# Antibody variants against a PadR family protein

The target is a bacterial transcription regulator PadR N-terminal domain-containing protein.

Target sequence: MDIQVPTVVLDGTVLSILSKEDTYGYVITKTVQEHLNISESTMYPVLRRLKKNNYLTNYDEPFEGRIRRYYHITDEGVARLAEIRTAWSDFDKSVNALLEGE

Starting antibody Fv, with heavy and light chains each numbered sequentially: VH: EVQLVESGGGLVKPGGSLRLSCAASGFTFSKYFMHWVRQTPEKRLEWVATIFPKGKFTYFPDSVKGRFTISRDNAKNSLYLQMNSLRAEDTAVYYCARMDIDDDTGEPIGIGVWGQGTTVTVSS VL: DIVMTQTPLSLSVTPGQPASISCKSSQRLVDEPGHNHLNWYLQKPGQSPQLLIYYGSKRASGVPDRFSGSGSGTDFTLKISRVEAEDVGVYYCMQSLSVLLTFGGGTKVEIK

Every structure and outcome here comes from comparing computer predictions, and none was measured.

## 1. Heavy Ile101 and light Val30

Compare the starting design, the first parent, with a variant carrying leucine in place of heavy Ile101 and tryptophan in place of light Val30: which is predicted to bind more tightly?

Prediction: The parent, which is kept. Ile101 in CDR-H3 only grazes target Arg69, as Val30 in CDR-L1 does target Arg66. The variant cannot be placed reliably on the target, so neither replacement can be singled out.

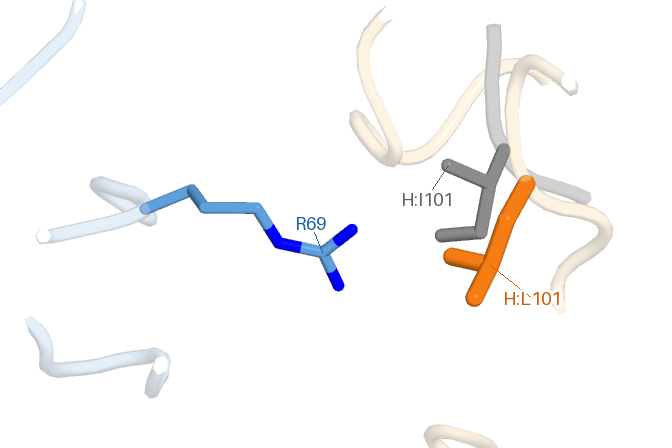
Leucine in place of heavy Ile101 near target Arg69, with the old side chain gray, the new one orange and the target blue. Dashes in these pictures mark polar contacts in a single prediction; a bond that most other predictions lack is treated as absent in the text.

## 2. Light Leu97

Suppose phenylalanine stands in place of light Leu97. Would modelled binding be upgraded?

Prediction: No, it is more of a wash, and leucine stays. Both side chains rest against target Arg66 from CDR-L3, which suggests that leucine already supplies enough nonpolar surface. New hydrogen bonds to that arginine, from the Phe97 backbone and light His37, bring no clear benefit.

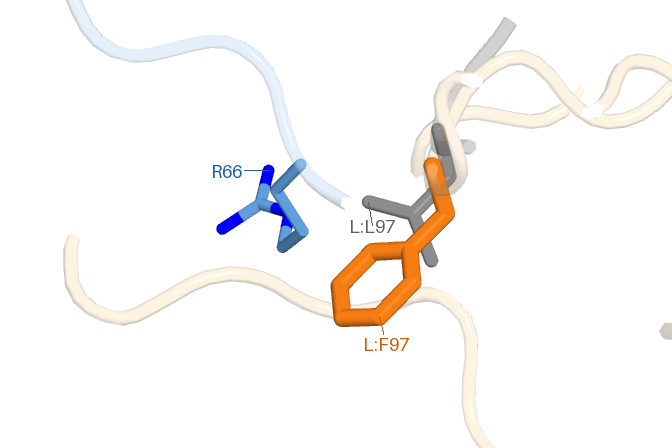
Phenylalanine in place of light Leu97, with target Arg66.

## 3. Light Val99

Would asparagine in place of light Val99 be expected to disrupt binding?

Prediction: Yes, severely, so the parent stands. In CDR-L3, Val99 forms a backbone-to-backbone hydrogen bond with target Gly65 and nestles against Gly65, Arg66 and Ile67. The variant yields no trustworthy arrangement to inspect, but a polar amide probably substitutes poorly for valine's nonpolar surface.

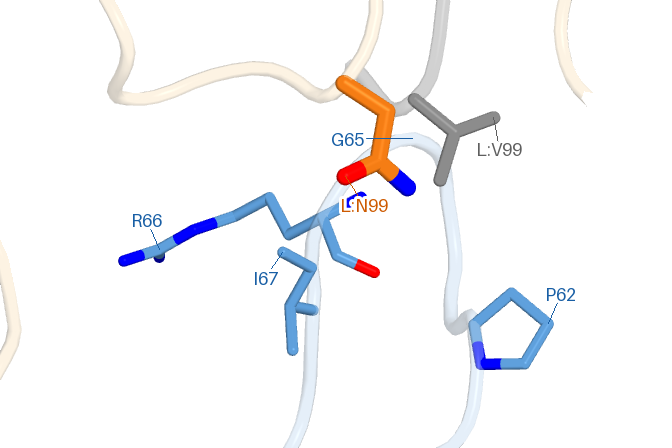
Asparagine in place of light Val99, with target Pro62, Gly65, Arg66 and Ile67.

## 4. Heavy Phe33 and light His35

What is your best estimate for leucine in place of heavy Phe33 together with tyrosine in place of light His35: is binding strengthened, weakened or preserved?

Prediction: Strengthened, by this estimate, and the variant becomes the parent. Leu33 in CDR-H1 keeps phenylalanine's contacts with target Asp60 and Ile67. Tyr35 in CDR-L1 brushes target Tyr44, whereas histidine had no consistent partner.

The antibody also shifts. Heavy Ile101 settles against target Asp60 and Arg69, and heavy Asp103 forms a salt bridge with Arg69. Backbone hydrogen bonds from heavy Asp103 to target Arg48 and heavy Gly106 to target Arg69 disappear. The new fit may explain the gain, though neither replacement can take sole credit.

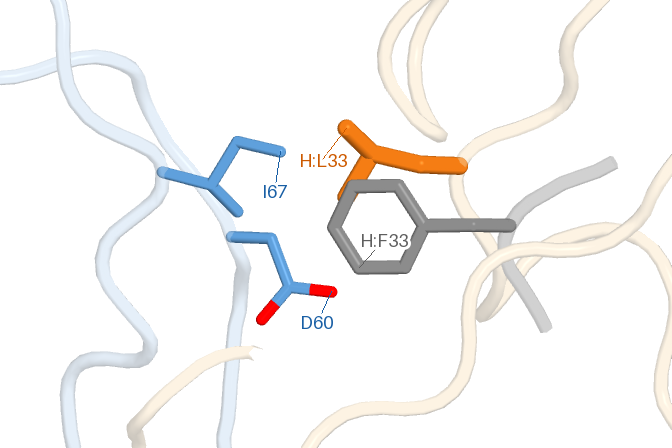
Leucine in place of heavy Phe33, with target Asp60 and Ile67.

## 5. Heavy Pro53

Which is modelled to bind more tightly, the parent or a variant with tyrosine in place of heavy Pro53?

Prediction: The parent, by a wide margin, so proline stays. Pro53 in CDR-H2 lies against target Asp60, and tyrosine keeps that contact while adding target Tyr59. The contacts do not explain the loss; perhaps the loop depends on proline's constrained backbone.

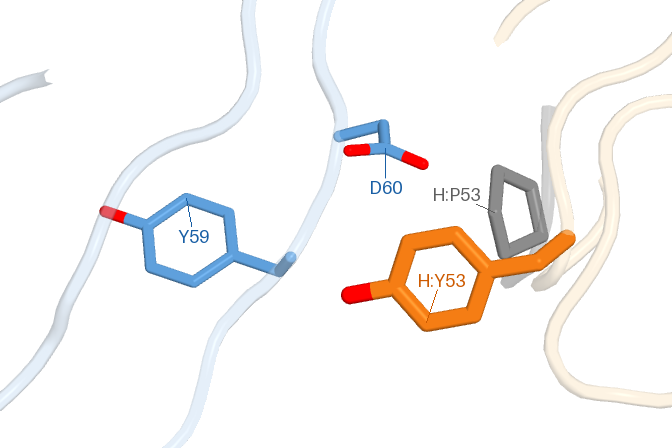
Tyrosine in place of heavy Pro53, with target Tyr59 and Asp60.

## 6. Heavy Phe57 and Ile101

Suppose a variant has leucine in place of heavy Phe57 and lysine in place of heavy Ile101. Is that an upgrade for predicted binding?

Prediction: No, it is a large downgrade, and both are dropped. In the parent, Phe57 in CDR-H2 covers target Glu61 and Pro62, while Ile101 meets target Asp60, Ile67 and Arg69. The variant's placement is uncertain. Losing the aromatic face could hurt, as could putting a positive charge near Arg69.

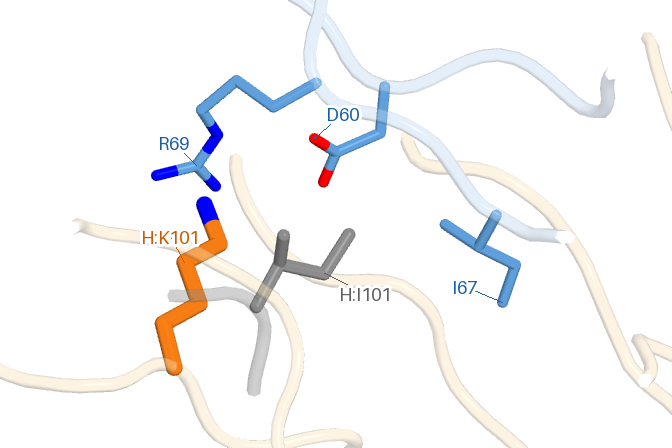
Lysine in place of heavy Ile101, with target Asp60, Ile67 and Arg69.

## 7. Light Ser96

Would valine in place of light Ser96 disrupt modelled binding?

Prediction: No, it enhances it, and this variant becomes the parent. Ser96 in CDR-L3 makes no lasting contact, while valine just reaches target Ile67. Extra nonpolar surface beside that isoleucine may help, although so faint a contact may not be the whole explanation.

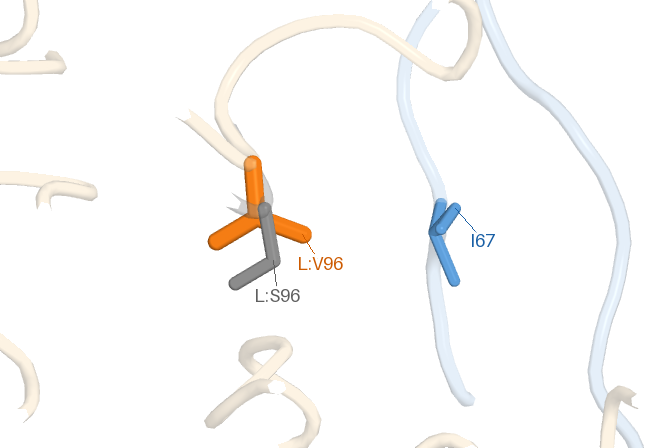
Valine in place of light Ser96, with target Ile67.

## 8. Light Pro33 and Val99

By your best estimate, does threonine in place of light Pro33, with tyrosine in place of light Val99, strengthen, weaken or preserve binding?

Prediction: The pair preserves it, and the parent is retained. Thr33 in CDR-L1 leans on target Tyr26 as proline does. Tyr99 keeps valine's packing and backbone bond to target Gly65 and also reaches target Pro62, so its ring may supply the needed nonpolar surface.

Elsewhere, heavy Met99 meets target Ile67, light Asp31 meets target Arg66, and the light Glu32 backbone bonds to target Tyr26, all without a net gain.

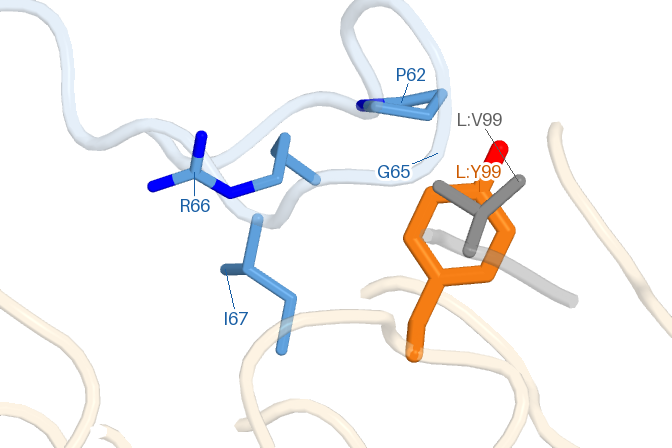
Tyrosine in place of light Val99, with target Pro62, Gly65, Arg66 and Ile67.

## 9. Light Pro33

Compare the parent with a variant carrying methionine in place of light Pro33: which is expected to bind more tightly?

Prediction: The variant, which takes over as parent. Proline contacts only target Tyr26, whereas methionine also reaches Thr29 and Glu40. Its long, flexible, largely nonpolar side chain seems to cover more of this helical surface.

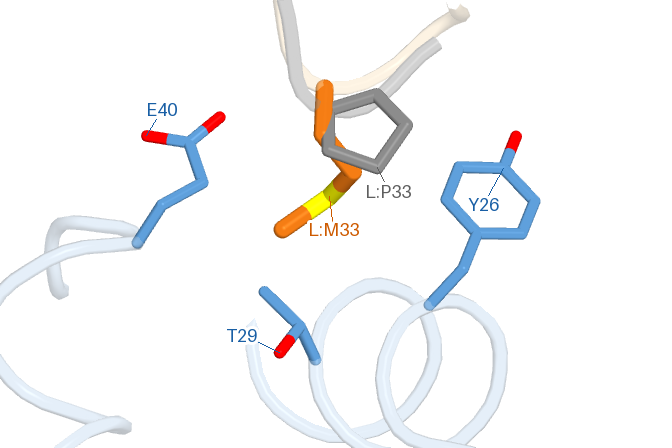
Methionine in place of light Pro33, with target Tyr26, Thr29 and Glu40 and the old binder laid onto the new pose.

## 10. Heavy Asp103 and light Tyr35

Suppose histidine goes in place of heavy Asp103 and asparagine in place of light Tyr35. Would computed binding improve?

Prediction: No, this is a downgrade, and the parent stays. Asp103 in CDR-H3 forms a salt bridge with target Arg69, while histidine merely skims target Arg48. Tyr35 hydrogen-bonds to target Tyr44 in this parent, but the shorter asparagine hardly reaches it.

Heavy Ile101 also leaves target Asp60, and heavy Asp104 loses a salt bridge to target Arg48, though heavy Gly106 regains its backbone bond to Arg69. The lost polar contacts may matter collectively.

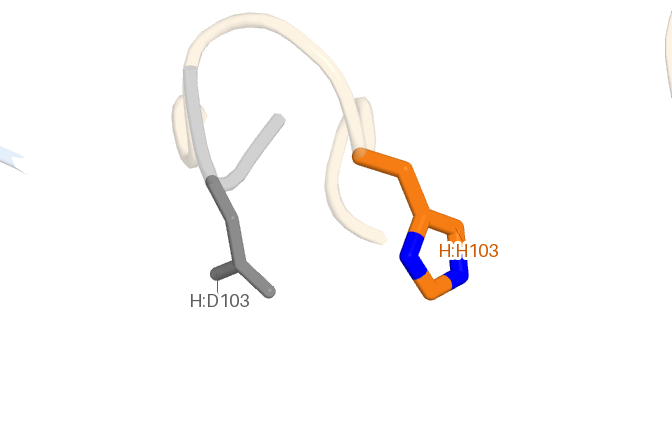
Histidine in place of heavy Asp103, with the old binder laid onto the new pose.

## 11. Heavy Asp104

Is glycine in place of heavy Asp104 predicted to disrupt binding?

Prediction: No, binding looks undisturbed, and the parent is kept. Asp104 in CDR-H3 rests on target Tyr44 and pairs with the charge of Arg48, while glycine scarcely meets either. The salt bridge may contribute little, as often happens when water competes for both charges.

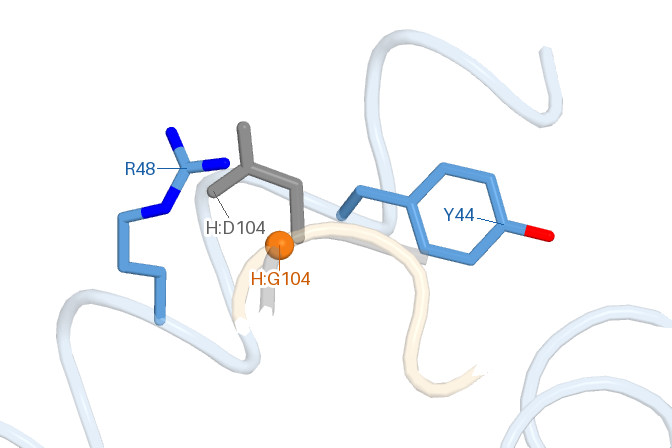
Glycine in place of heavy Asp104, with target Tyr44 and Arg48.

## 12. Heavy Pro108

Would you estimate that valine in place of heavy Pro108 strengthens, weakens or preserves binding?

Prediction: It preserves binding, by this estimate, and proline remains. Either residue sits against target Ile67 from CDR-H3, suggesting that a compact nonpolar side chain suffices. Light Met33 loses contact with target Thr29 at no evident cost.

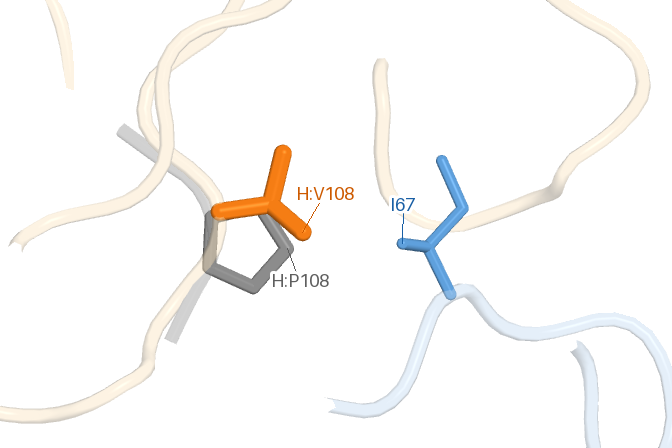
Valine in place of heavy Pro108, with target Ile67.

## 13. Heavy Glu107

Between the parent and a variant with glutamine in place of heavy Glu107, which has the tighter predicted binding?

Prediction: Neither; they look equivalent, and the parent carries on. Glu107 in CDR-H3 forms a salt bridge with target Arg66, which neutral glutamine only brushes. Either that bridge is dispensable or a new contact between light Met33 and target Tyr44 may offset its loss.

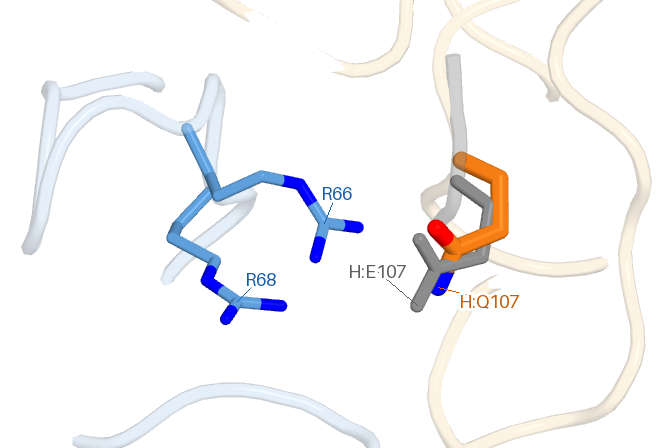
Glutamine in place of heavy Glu107, with target Arg66 and Arg68.

## 14. Light Val99

Suppose serine appears in place of light Val99. Would that be an upgrade for expected binding?

Prediction: No, it is a steep downgrade, so valine stays. Serine keeps the backbone bond to target Gly65 and adds a side-chain hydrogen bond to the same backbone. However, valine's packing against target Gly65, Arg66 and Ile67 is gone, as is the bond from light Tyr35 to target Tyr44. The added hydrogen bond apparently cannot make up for the missing nonpolar contact.

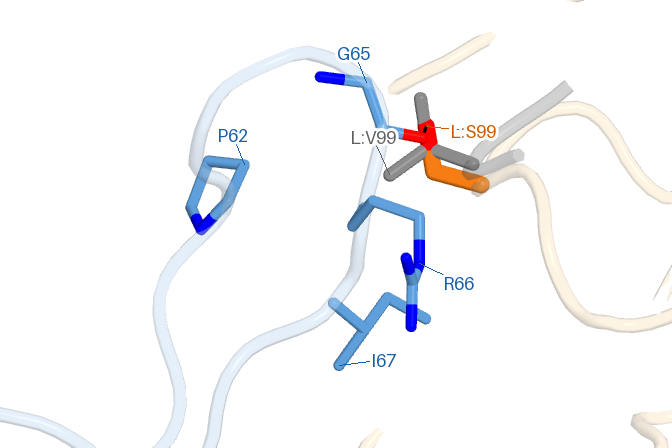
Serine in place of light Val99, with target Pro62, Gly65, Arg66 and Ile67.

## 15. Heavy Tyr59 and Asp103

Would phenylalanine in place of heavy Tyr59, with threonine in place of heavy Asp103, disrupt computed binding?

Prediction: No, it looks much the same, and neither is adopted. Phe59 in CDR-H2 still lies on target Pro62, suggesting that the hydroxyl is unnecessary. Thr103 trades the salt bridge with target Arg69 for a backbone bond to Arg48.

Heavy Gly106 gains a backbone bond to target Arg69, and heavy Glu107 meets target Tyr44 and hydrogen-bonds to Tyr71. These gains may balance the lost links from heavy Ile101, heavy Asp104 and light Tyr35 to target Asp60, Arg48 and Tyr44, respectively.

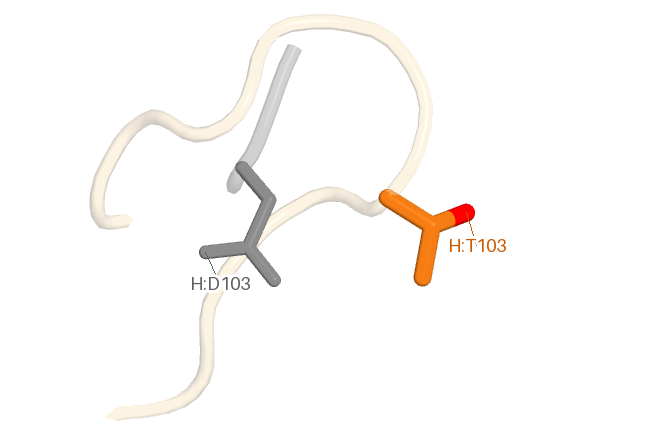
Threonine in place of heavy Asp103, with the old binder laid onto the new pose.

## 16. Heavy Phe52

What is your best estimate for tryptophan in place of heavy Phe52: stronger, weaker or unchanged binding?

Prediction: Weaker, by this estimate, so phenylalanine stays. From CDR-H2, both rings contact target Asp60, Glu61, Pro62 and Ile67. The contacts leave the difference unexplained, though the larger ring may fit these strands less comfortably.

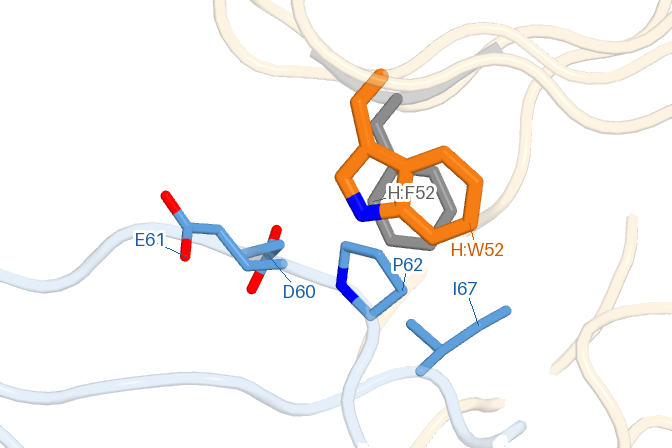
Tryptophan in place of heavy Phe52, with target Asp60, Glu61, Pro62 and Ile67.

## The best design and what the target favors

Variant 9 is the best overall, with far better predicted binding than the start and a confidently modelled interface. It carries leucine in place of heavy Phe33, methionine in place of light Pro33, tyrosine in place of light His35 and valine in place of light Ser96.

Final sequence: VH: EVQLVESGGGLVKPGGSLRLSCAASGFTFSKYLMHWVRQTPEKRLEWVATIFPKGKFTYFPDSVKGRFTISRDNAKNSLYLQMNSLRAEDTAVYYCARMDIDDDTGEPIGIGVWGQGTTVTVSS VL: DIVMTQTPLSLSVTPGQPASISCKSSQRLVDEMGYNHLNWYLQKPGQSPQLLIYYGSKRASGVPDRFSGSGSGTDFTLKISRVEAEDVGVYYCMQVLSVLLTFGGGTKVEIK

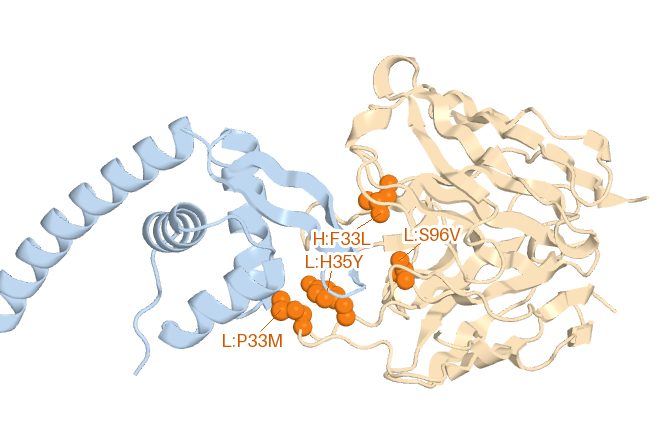
The whole final complex, with the target pale blue, the binder pale orange and side chains that differ from the start as orange spheres.

The predictions favor well-fitted nonpolar packing on the target's strands and loop from Asp60 to Arg69. Heavy Phe52, Phe57 and Tyr59 supply aromatic rings around target Pro62, while heavy Leu33, Ile101 and Pro108 and light Val96, Leu97 and Val99 supply aliphatic surface. Light position 99 appears to need both its backbone placed against target Gly65 and a side chain that packs, such as valine or tyrosine.

On the target's helices, the predictions favor a long, flexible methionine at light 33. Light Tyr35 offers a hydrogen bond to target Tyr44, though its benefit is seen only alongside heavy Leu33. The salt bridges from heavy Asp103, Asp104 and Glu107 look more negotiable, since each is lost in some variant that fares as well as its parent.

The predictions argue against small polar residues at light 99, tyrosine in place of heavy Pro53 and tryptophan in place of heavy Phe52. Heavy Ile101 also deserves caution, although both unfavorable replacements there come paired with another change.